Computational notebook: a nanobody against an XRE family transcriptional regulator

The target is an XRE family transcriptional regulator from Butyricimonas, or possibly one domain of it. Proteins of this family typically bind DNA through a helix-turn-helix fold.

Target sequence: MKTKVQLYTSEKAKQYRLDADMSLRYLGDCLNVSHTFIHDVEDPEKDQAYNLNHINELAKIFKCTLWDFIPEKPL

The binder is a nanobody of 122 residues, numbered, like the target, straight along the chain and not by an antibody scheme.

Starting nanobody: QVQLVESGGGSVQPGESLRLSCQASGRPVSQLTIAWYRQAPGKQRELVARIMKRGSINYGDSAWGRFTISRDNTRNTVYLQMTSLNVEDTAVYYCNGYYYERNDKLEVYEYWGRGTQVTVSS

Structure prediction before any mutation:
């Protein structure tokens, strides 16, 4: 099960992926992970979560700040 | 070419309300992520609210519980309804808009309005 902060990060990244009309495979290729990993990270019922290196790469890919994926206050 | 034009700024007293408008042209607002930023003198520009292309909304800490962002696709306009204003809300408010486009790689196209002044004083 994902923690509350992992769910926050997954939801924000999904918002950015969908806003960019990006497929699971495309984002997976950008992050050098499988599309299955992206699918599972976006599934709230799965344990998979982005790590800090992934979050750094997401900010580069979407040309935004790491703070877009990390809540300001602890959850 | 996208253009963003802010309006609705002005001077109000503490506790009053104001609605800002950001009218877009060149692209439907349903195909843009639109945000309101503000900058007070001597401070960094900060996010107030963002409404993403698919409808997700994010609020900055300064707006929590007092401001509401909304979108009217028919008027091609995004609104920021501000309530319970205080002197700390005095700033220039900027409309920001962007969208992604995939060619060989992901590109972002970002636009800024000129800003509208909001002044809260007793």
């Amino acid at each position: 099960m994902k923690t509350k902060v992992q769910l926050y990060t997954s939801e924000k990244a999904k918002q950015y992926r969908l806003d960019a009309d990006m497929s699971l495979r495309y984002l997976g290729d950008c992050l050098n992970v499988s599309h299955t990993f992206i699918h599972d990270v976006e599934d709230p019922e799965k344990d998979q979560a982005y790590n800090l290196n992934h979050i750094n790469e997401l900010a580069k890919i979407f040309k935004c700040t790491l703070w877009d994926f990390i809540p300001e206050k602890p959850l | 070419q996208v253009q963003l034009v802010e309006s609705g700024g002005g001077s109000v007293q503490p506790g009053e309300s104001l609605r800002l408008s950001c009218q877009a042209s060149g692209r439907p607002v349903s195909q843009l992520t639109i945000a309101w930023y503000r900058q007070a003198p001597g401070k960094q520009r900060e996010l107030v609210a963002r409404i993403m292309k698919r409808g997700s909304i994010n609020y900055g800490d300064s707006a929590w519980g007092r401001f509401t962002i909304s979108r009217d696709n028919t008027r091609n306009t995004v609104y920021l309804q501000m309530t319970s204003l205080n002197v700390e809300d005095t700033a220039v408010y900027y409309c920001n808009g962007y969208y992604y486009e995939r060619n060989d790689k992901l590109e972002v196209y970002e636009y800024w309005g000129r800003g509208t002044q909001v002044t809260v004083s007793s």

Every structure and every binding effect in these notes is computed, not measured, and any of them may turn out to be mistaken.

In the starting model, the nanobody sits against target helix residues such as K12, Q15, Y16, D19 and A20, and against nearby loop residues including D21, M22 and K63. From CDR1, T33 hydrogen-bonds to target D19. CDR2 brings much of the polar contact: R50 forms a salt bridge with D68, K53 and R54 each form one with D21, and N58 hydrogen-bonds to K12. Binder M52 lies against Q15, Y16 and D19, while S56 touches Q15. CDR3 supplies the greasier part. Binder Y100 rests on Y16, A20 and F62, R102 lies over Y26, L106 covers A20, M22 and F62, and V108 sits on K63. One blemish is framework D61, which is close to target E72, another negative charge. This design is the first incumbent, and each round edits whichever design is the incumbent at the time.

1. The edit is R54K/S56L, two changes in CDR2. It ranks far worse, and the incumbent stays. Before the edit, binder R54 pairs with target D21, lies against L18 and hydrogen-bonds to that residue's backbone, while S56 touches Q15. Afterwards the model gives no placement firm enough to read new contacts from. Lysine keeps the positive charge, so charge alone does not account for the drop. Leucine offers nothing polar to Q15, which may contribute, but the two changes are not separated here.

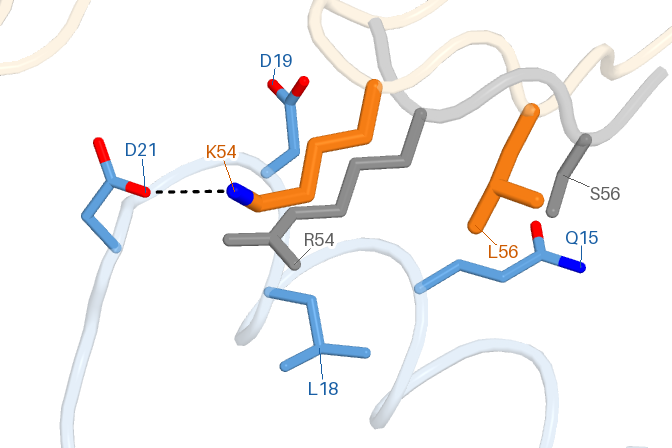
Close-up of R54K/S56L with target residues Q15, L18, D19 and D21; the old side chains are gray, the new ones orange and the target's residues blue. The close-ups each come from a single predicted structure, whose polar contacts are dashed; the text follows the consensus of the predictions, so the two can differ.

2. The edit is S56E/Y100K/R102Q, one change in CDR2 and two in CDR3. It is predicted to be severely damaging, so nothing is carried forward. In the incumbent, binder Y100 sits among target Y16, A20 and F62 and hydrogen-bonds to the backbone of F62; R102 covers Y26, and S56 touches Q15. None of these contacts can be followed into the variant, whose modelled position is unreliable. A likely factor is the loss of an aromatic ring at 100, where lysine puts a charge beside A20 and F62, though the other two changes may share the blame.

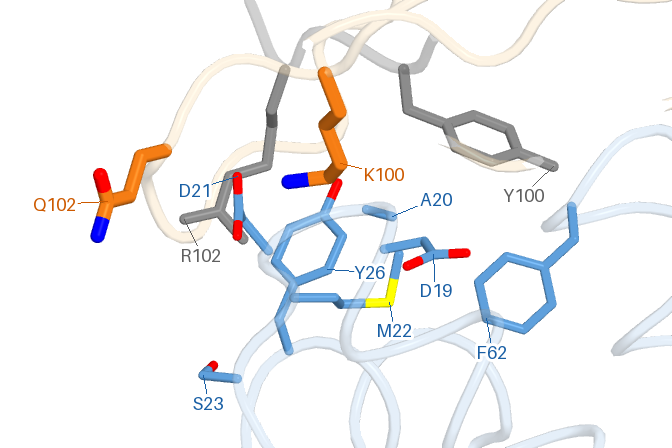
Close-up of Y100K and R102Q with target residues D19, A20, D21, M22, S23, Y26 and F62.

3. The edit is S56T/L106Y, pairing a CDR2 position with one in CDR3. The modelled interaction gets weaker, by a plain margin, and the incumbent is kept. Binder L106 starts out against target A20, M22 and F62, with its own backbone hydrogen-bonded to K63. The variant's pose is too uncertain to show what replaces this. Tyrosine is bulkier and more polar than leucine, which may suit this greasy patch less well; S56T is a small change, but it is not tested apart.

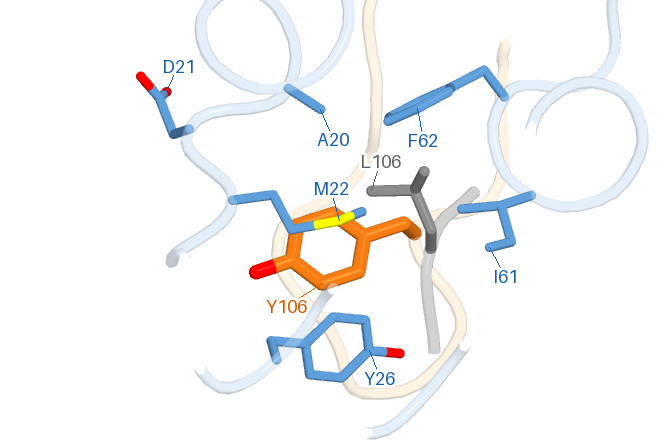
Close-up of L106Y with target residues A20, D21, M22, Y26, I61 and F62.

4. The edit is M52F, a single change in CDR2. It ranks better and becomes the new incumbent, so F52 is carried forward. The residue faces the same three target residues before and after: Q15, Y16 and D19. Around it, binder N58 now also rests on K12 and Y100 reaches D19, while S56 loses its firm contact with Q15. Since the direct contacts are unchanged in kind, the gain may come from an aromatic ring suiting this spot, next to Y16, better than methionine's flexible chain.

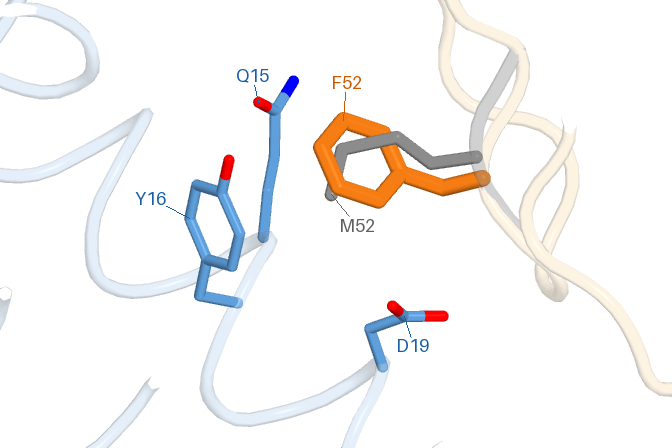
Close-up of M52F with target residues Q15, Y16 and D19.

5. The edit is S56F, again a single change in CDR2. It is predicted to destabilize the complex strongly, and the incumbent does not move. Serine 56 has only a marginal contact with target Q15 at this stage, so little is given up directly. With phenylalanine the model cannot place the nanobody with any assurance, and the contacts do not explain why. A large ring may simply be hard to accommodate in this particular background.

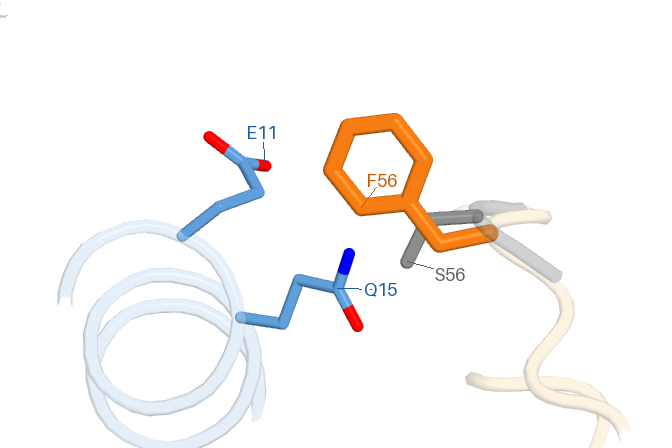
Close-up of S56F with target residues E11 and Q15.

6. The edit is F52L/K105Y, one change in CDR2 and one in CDR3. The pair ranks far worse, leaving the incumbent as it was. Binder F52 covers target Q15, Y16 and D19, whereas K105 has no lasting contact with the target. After the edit no dependable arrangement emerges. Leucine is greasy but has no ring, which would fit with position 52 favoring an aromatic side chain; K105Y could also be involved.

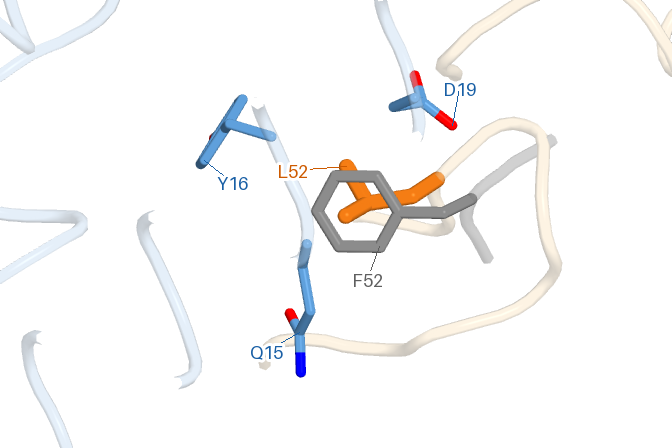
Close-up of F52L with target residues Q15, Y16 and D19.

7. The edit is K53T/Y100N/V108W, spread over CDR2 and CDR3. The modelled interaction gets much weaker, and all three changes are dropped. Binder K53 holds target D19 through hydrogen bonds from both its side chain and its backbone, and forms a salt bridge with D21. Y100 covers D19, A20 and F62, and V108 sits on K63. The variant's pose is not trustworthy enough to trace any of them. Threonine cannot supply lysine's positive charge opposite D21, and asparagine has no ring for F62; either loss could hurt, and the round does not say which matters more.

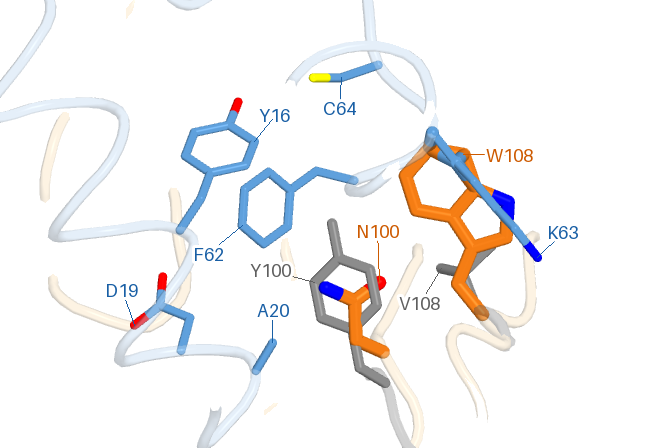
Close-up of Y100N and V108W with target residues Y16, D19, A20, F62, K63 and C64.

8. The edit is R54H/N58Y/L106W, two changes in CDR2 and one in CDR3. It is predicted to be highly damaging, and the incumbent survives intact. The old side chains are all engaged: R54 with target L18 and D21, N58 with K12 and Q15, and L106 with A20, M22 and F62. In the variant, the modelled interface becomes too doubtful to interpret. Histidine carries positive charge less reliably than arginine, which may weaken the pairing with D21, but two bulky aromatics arrive in the same edit and the effects cannot be divided.

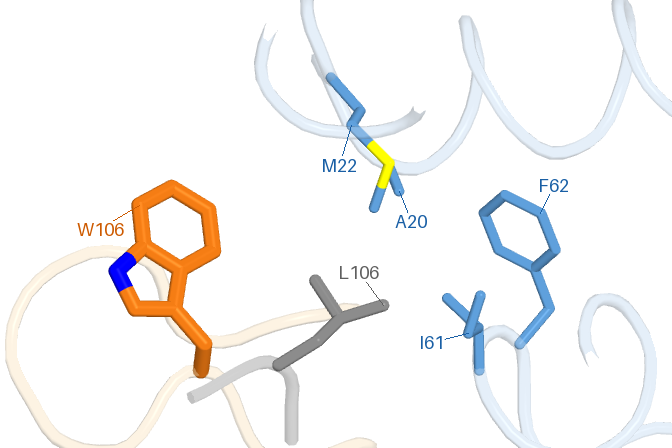
Close-up of L106W, with the variant laid onto the earlier design's pose, and target residues A20, M22, I61 and F62.

9. The edit is F52Y, alone in CDR2. It ranks worse, though not drastically, and F52 stays. This time the new contacts can be read. Phenylalanine touches target Q15, Y16 and D19; tyrosine keeps only Q15. Nearby, the backbone of binder K53 lets go of D19, N58 loses contacts with K12 and Q15, and R50 comes close to K12, a like charge. Binder Y98 gains a hydrogen bond to D19, which evidently does not make up the difference in the prediction. The added hydroxyl makes the ring more polar, and that may be enough to disturb the fit.

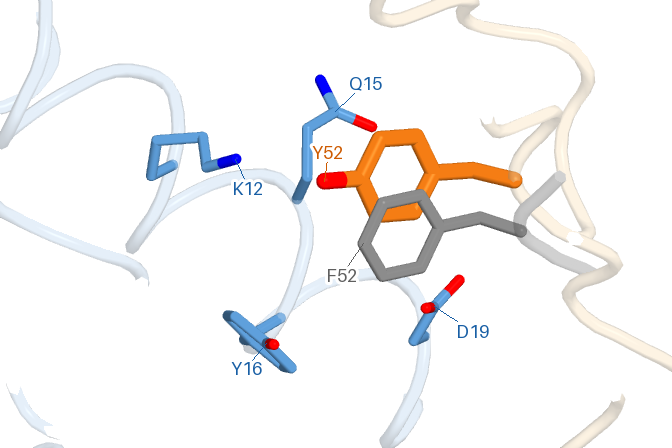
Close-up of F52Y with target residues K12, Q15, Y16 and D19.

10. The edit is L106A, a lone change in CDR3. It is predicted to destabilize the complex badly, and the incumbent keeps its leucine. Binder L106 covers target A20, M22 and F62, and its backbone hydrogen-bonds to K63. With alanine the model loses any settled pose. Because nothing else changes, the drop belongs to this position, and the probable reason is size: alanine is too small to cover the greasy surface that leucine does.

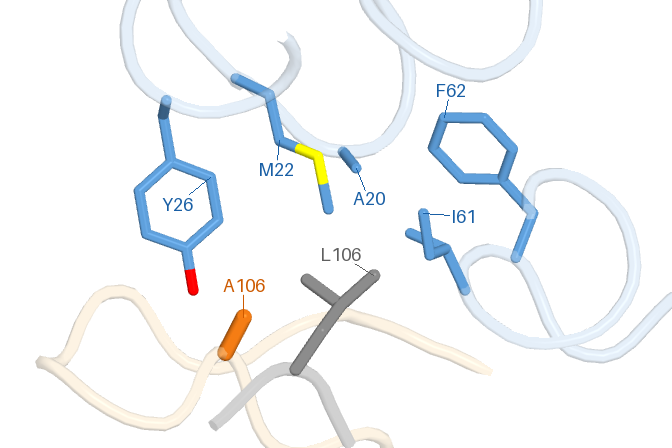
Close-up of L106A with target residues A20, M22, Y26, I61 and F62.

11. The edit is S56F/N58D/E101R, two changes in CDR2 and one in CDR3. The modelled interaction gets stronger, and the whole trio enters the new incumbent. Binder F56 now lies against target E11 and Q15, and D58 forms a salt bridge with K12 where asparagine made only a hydrogen bond. Residue 101 has no lasting contact either before or after. There are losses too: F52 leaves D19, R54 drops its hydrogen bond to the backbone of L18, and L106 its backbone bond to K63. Opposite charges at D58 and K12 offer a plausible reason for the gain, but S56F fared very poorly alone in round 5, so the credit stays with the combination.

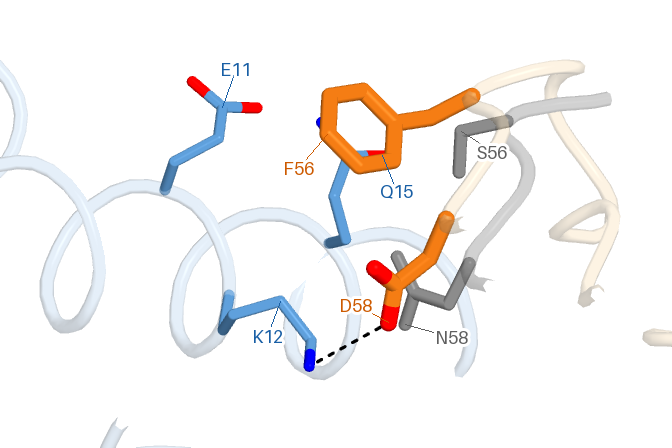
Close-up of N58D and S56F with target residues E11, K12 and Q15.

12. The edit is R54T, a single CDR2 change. It is predicted to be tolerated, with the ranking about level, and the incumbent is retained. Arginine's salt bridge with target D21 disappears; threonine hydrogen-bonds to Q15 instead and still touches L18. Elsewhere, binder R102 gains a hydrogen bond to the backbone of A20. The likely reading is a trade, one polar contact for another, with the charge at 54 not essential in this background.

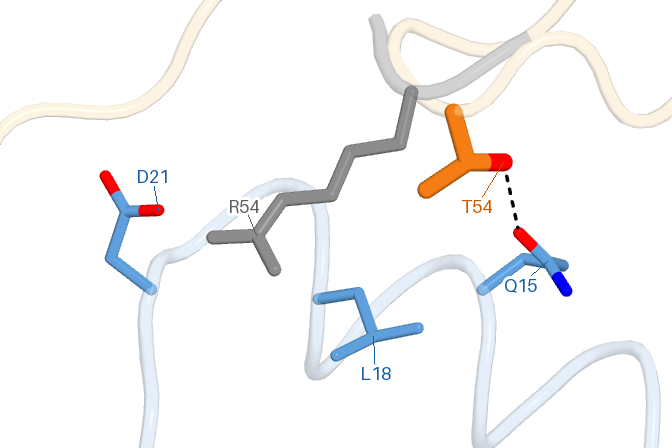
Close-up of R54T with target residues Q15, L18 and D21.

13. The edit is Y98T/R102N/L106W, all in CDR3. It ranks far worse, and the incumbent remains. Binder Y98 loses its hydrogen bond to target D19. R102 loses both its hydrogen bond to the backbone of D21 and its contact with Y26. W106, by contrast, keeps A20, M22 and F62 and adds I61, while F52 regains D19 and R54 the backbone of L18. Extra greasy contact therefore does not rescue the design. Threonine and asparagine are both smaller than what they replace, which may explain the contacts lost at 98 and 102.

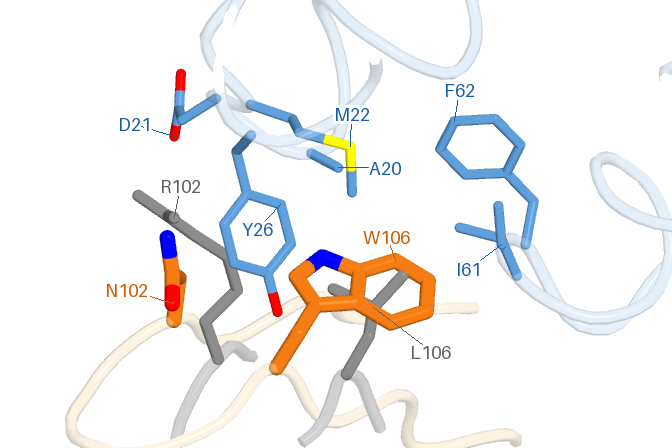
Close-up of L106W and R102N with target residues A20, D21, M22, Y26, I61 and F62.

14. The edit is R50Q/F52M/V108F, two CDR2 changes and one in CDR3. It is predicted to be very damaging, so the incumbent goes on unchanged. Binder R50 has only slight contact with target Y16 and D68 by now, F52 lies on Q15 and Y16, and V108 sits on K63. The variant has no pose worth interpreting. Putting methionine back removes the ring at 52, a plausible part of the loss, but R50Q and V108F cannot be cleared.

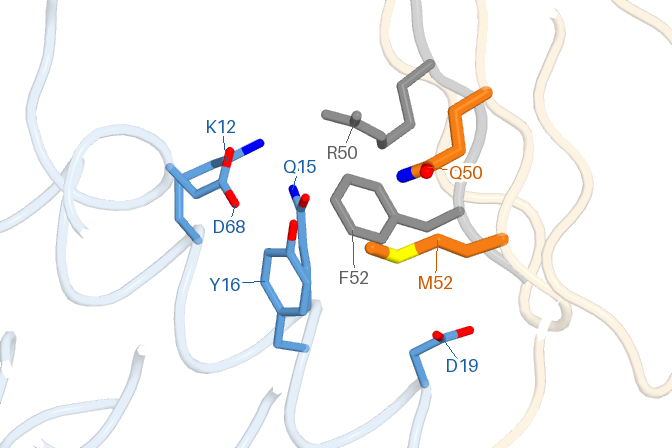
Close-up of F52M and R50Q with target residues K12, Q15, Y16, D19 and D68.

15. The edit is Q31S/R54S, one change in CDR1 and one in CDR2. It ranks better, and both serines pass into the new incumbent. Position 31 has no lasting target contact in either version. At 54, arginine's salt bridge with target D21 and its contact with L18 give way to a hydrogen bond from serine to Q15. This resembles the threonine exchange of round 12, which brought no gain, so the visible contacts do not fully explain the improvement, and the two changes are not tested separately.

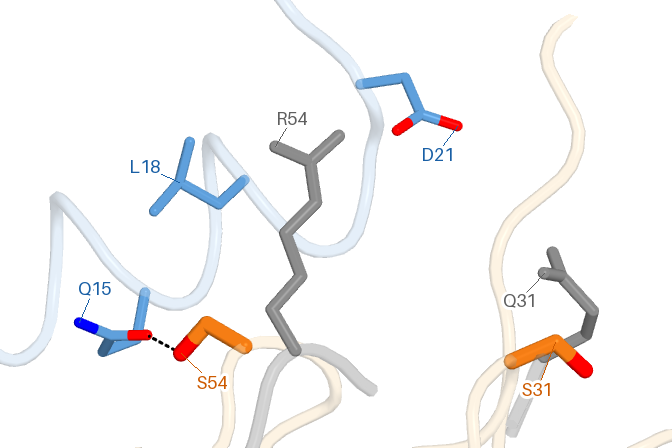
Close-up of R54S and Q31S with target residues Q15, L18 and D21.

16. The edit is F52Y/Y98W/E107D, one CDR2 change and two in CDR3. The modelled interaction gets weaker, and the incumbent holds. Several contacts actually improve: binder W98 keeps its hydrogen bond to target D19 and adds Y16, D107 forms a salt bridge with K63, and the backbone of L106 bonds to K63 again. Y52, however, no longer touches K12, though it keeps Q15 and Y16. Tyrosine's extra polarity at 52 may again be a cost, as in round 9, but the other two changes could contribute.

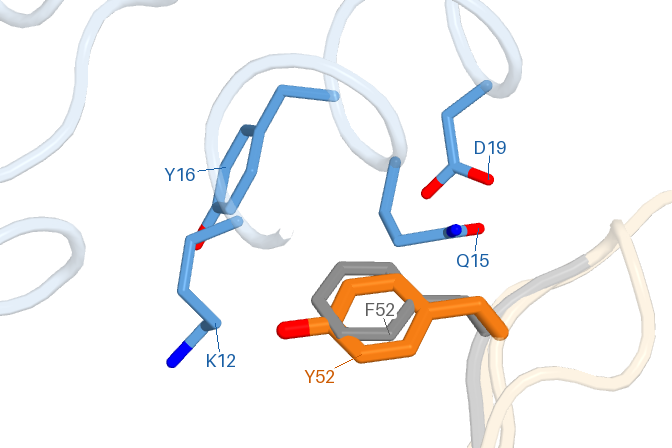
Close-up of F52Y with target residues K12, Q15, Y16 and D19.

The best design overall is the incumbent from round 15, which carries Q31S, M52F, R54S, S56F, N58D and E101R. It ranks far better than the starting nanobody, and its modelled interface is a confident one, which is still not evidence that it binds.

Final nanobody: QVQLVESGGGSVQPGESLRLSCQASGRPVSSLTIAWYRQAPGKQRELVARIFKSGFIDYGDSAWGRFTISRDNTRNTVYLQMTSLNVEDTAVYYCNGYYYRRNDKLEVYEYWGRGTQVTVSS

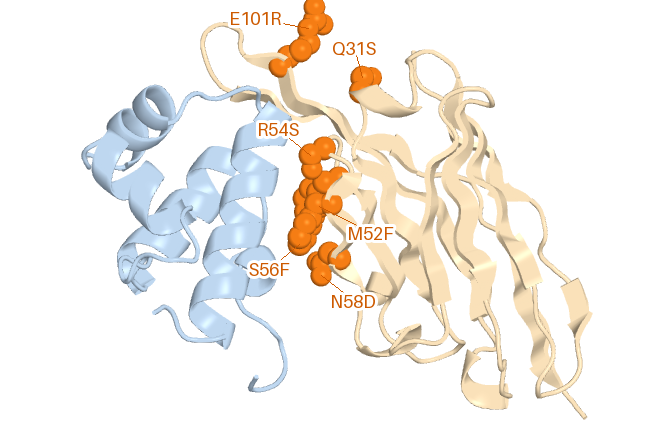
The whole final complex, with the target in pale blue, the binder in pale orange and the side chains that differ from the start as orange spheres.

What this target seems to want, going by the predictions, is a greasy, aromatic core ringed by well-matched polar contacts. The clearest position is 52, against target Q15 and Y16. Phenylalanine is favored there: it beats methionine and tyrosine in single edits, and the edits that bring in leucine or return to methionine also fail, though in company. Position 106 calls for a mid-sized greasy side chain over A20, M22 and F62. Alanine alone fails badly, and the edits containing tyrosine or tryptophan lose too.

Other preferences are less certain. Tyrosine at 100, facing A20 and F62, is worth keeping, since both edits that replace it with a polar residue fail, as is arginine at 102 near D21 and Y26; neither position is tested alone. Lysine at 53 suits the acidic pair D19 and D21, but its one replacement comes within a trio. An acid at 58 matches K12, and phenylalanine at 56 can sit against E11 and Q15, yet phenylalanine is predicted to work only alongside N58D and E101R, not by itself. At 54, a small hydroxyl residue that reaches Q15 can stand in for arginine, at least in the later background.

The predictions advise against shrinking L106, adding polarity at 52 or putting a charge at 100. They also warn against judging an edit by its contact gains alone, since rounds 13 and 16 both gain some and still rank worse. Two like-charge pairings remain in the final model, binder R50 near target K12 and binder D61 near target E72. Easing them is a reasonable idea, but R50Q has been tried only within a failing trio, and D61 not at all.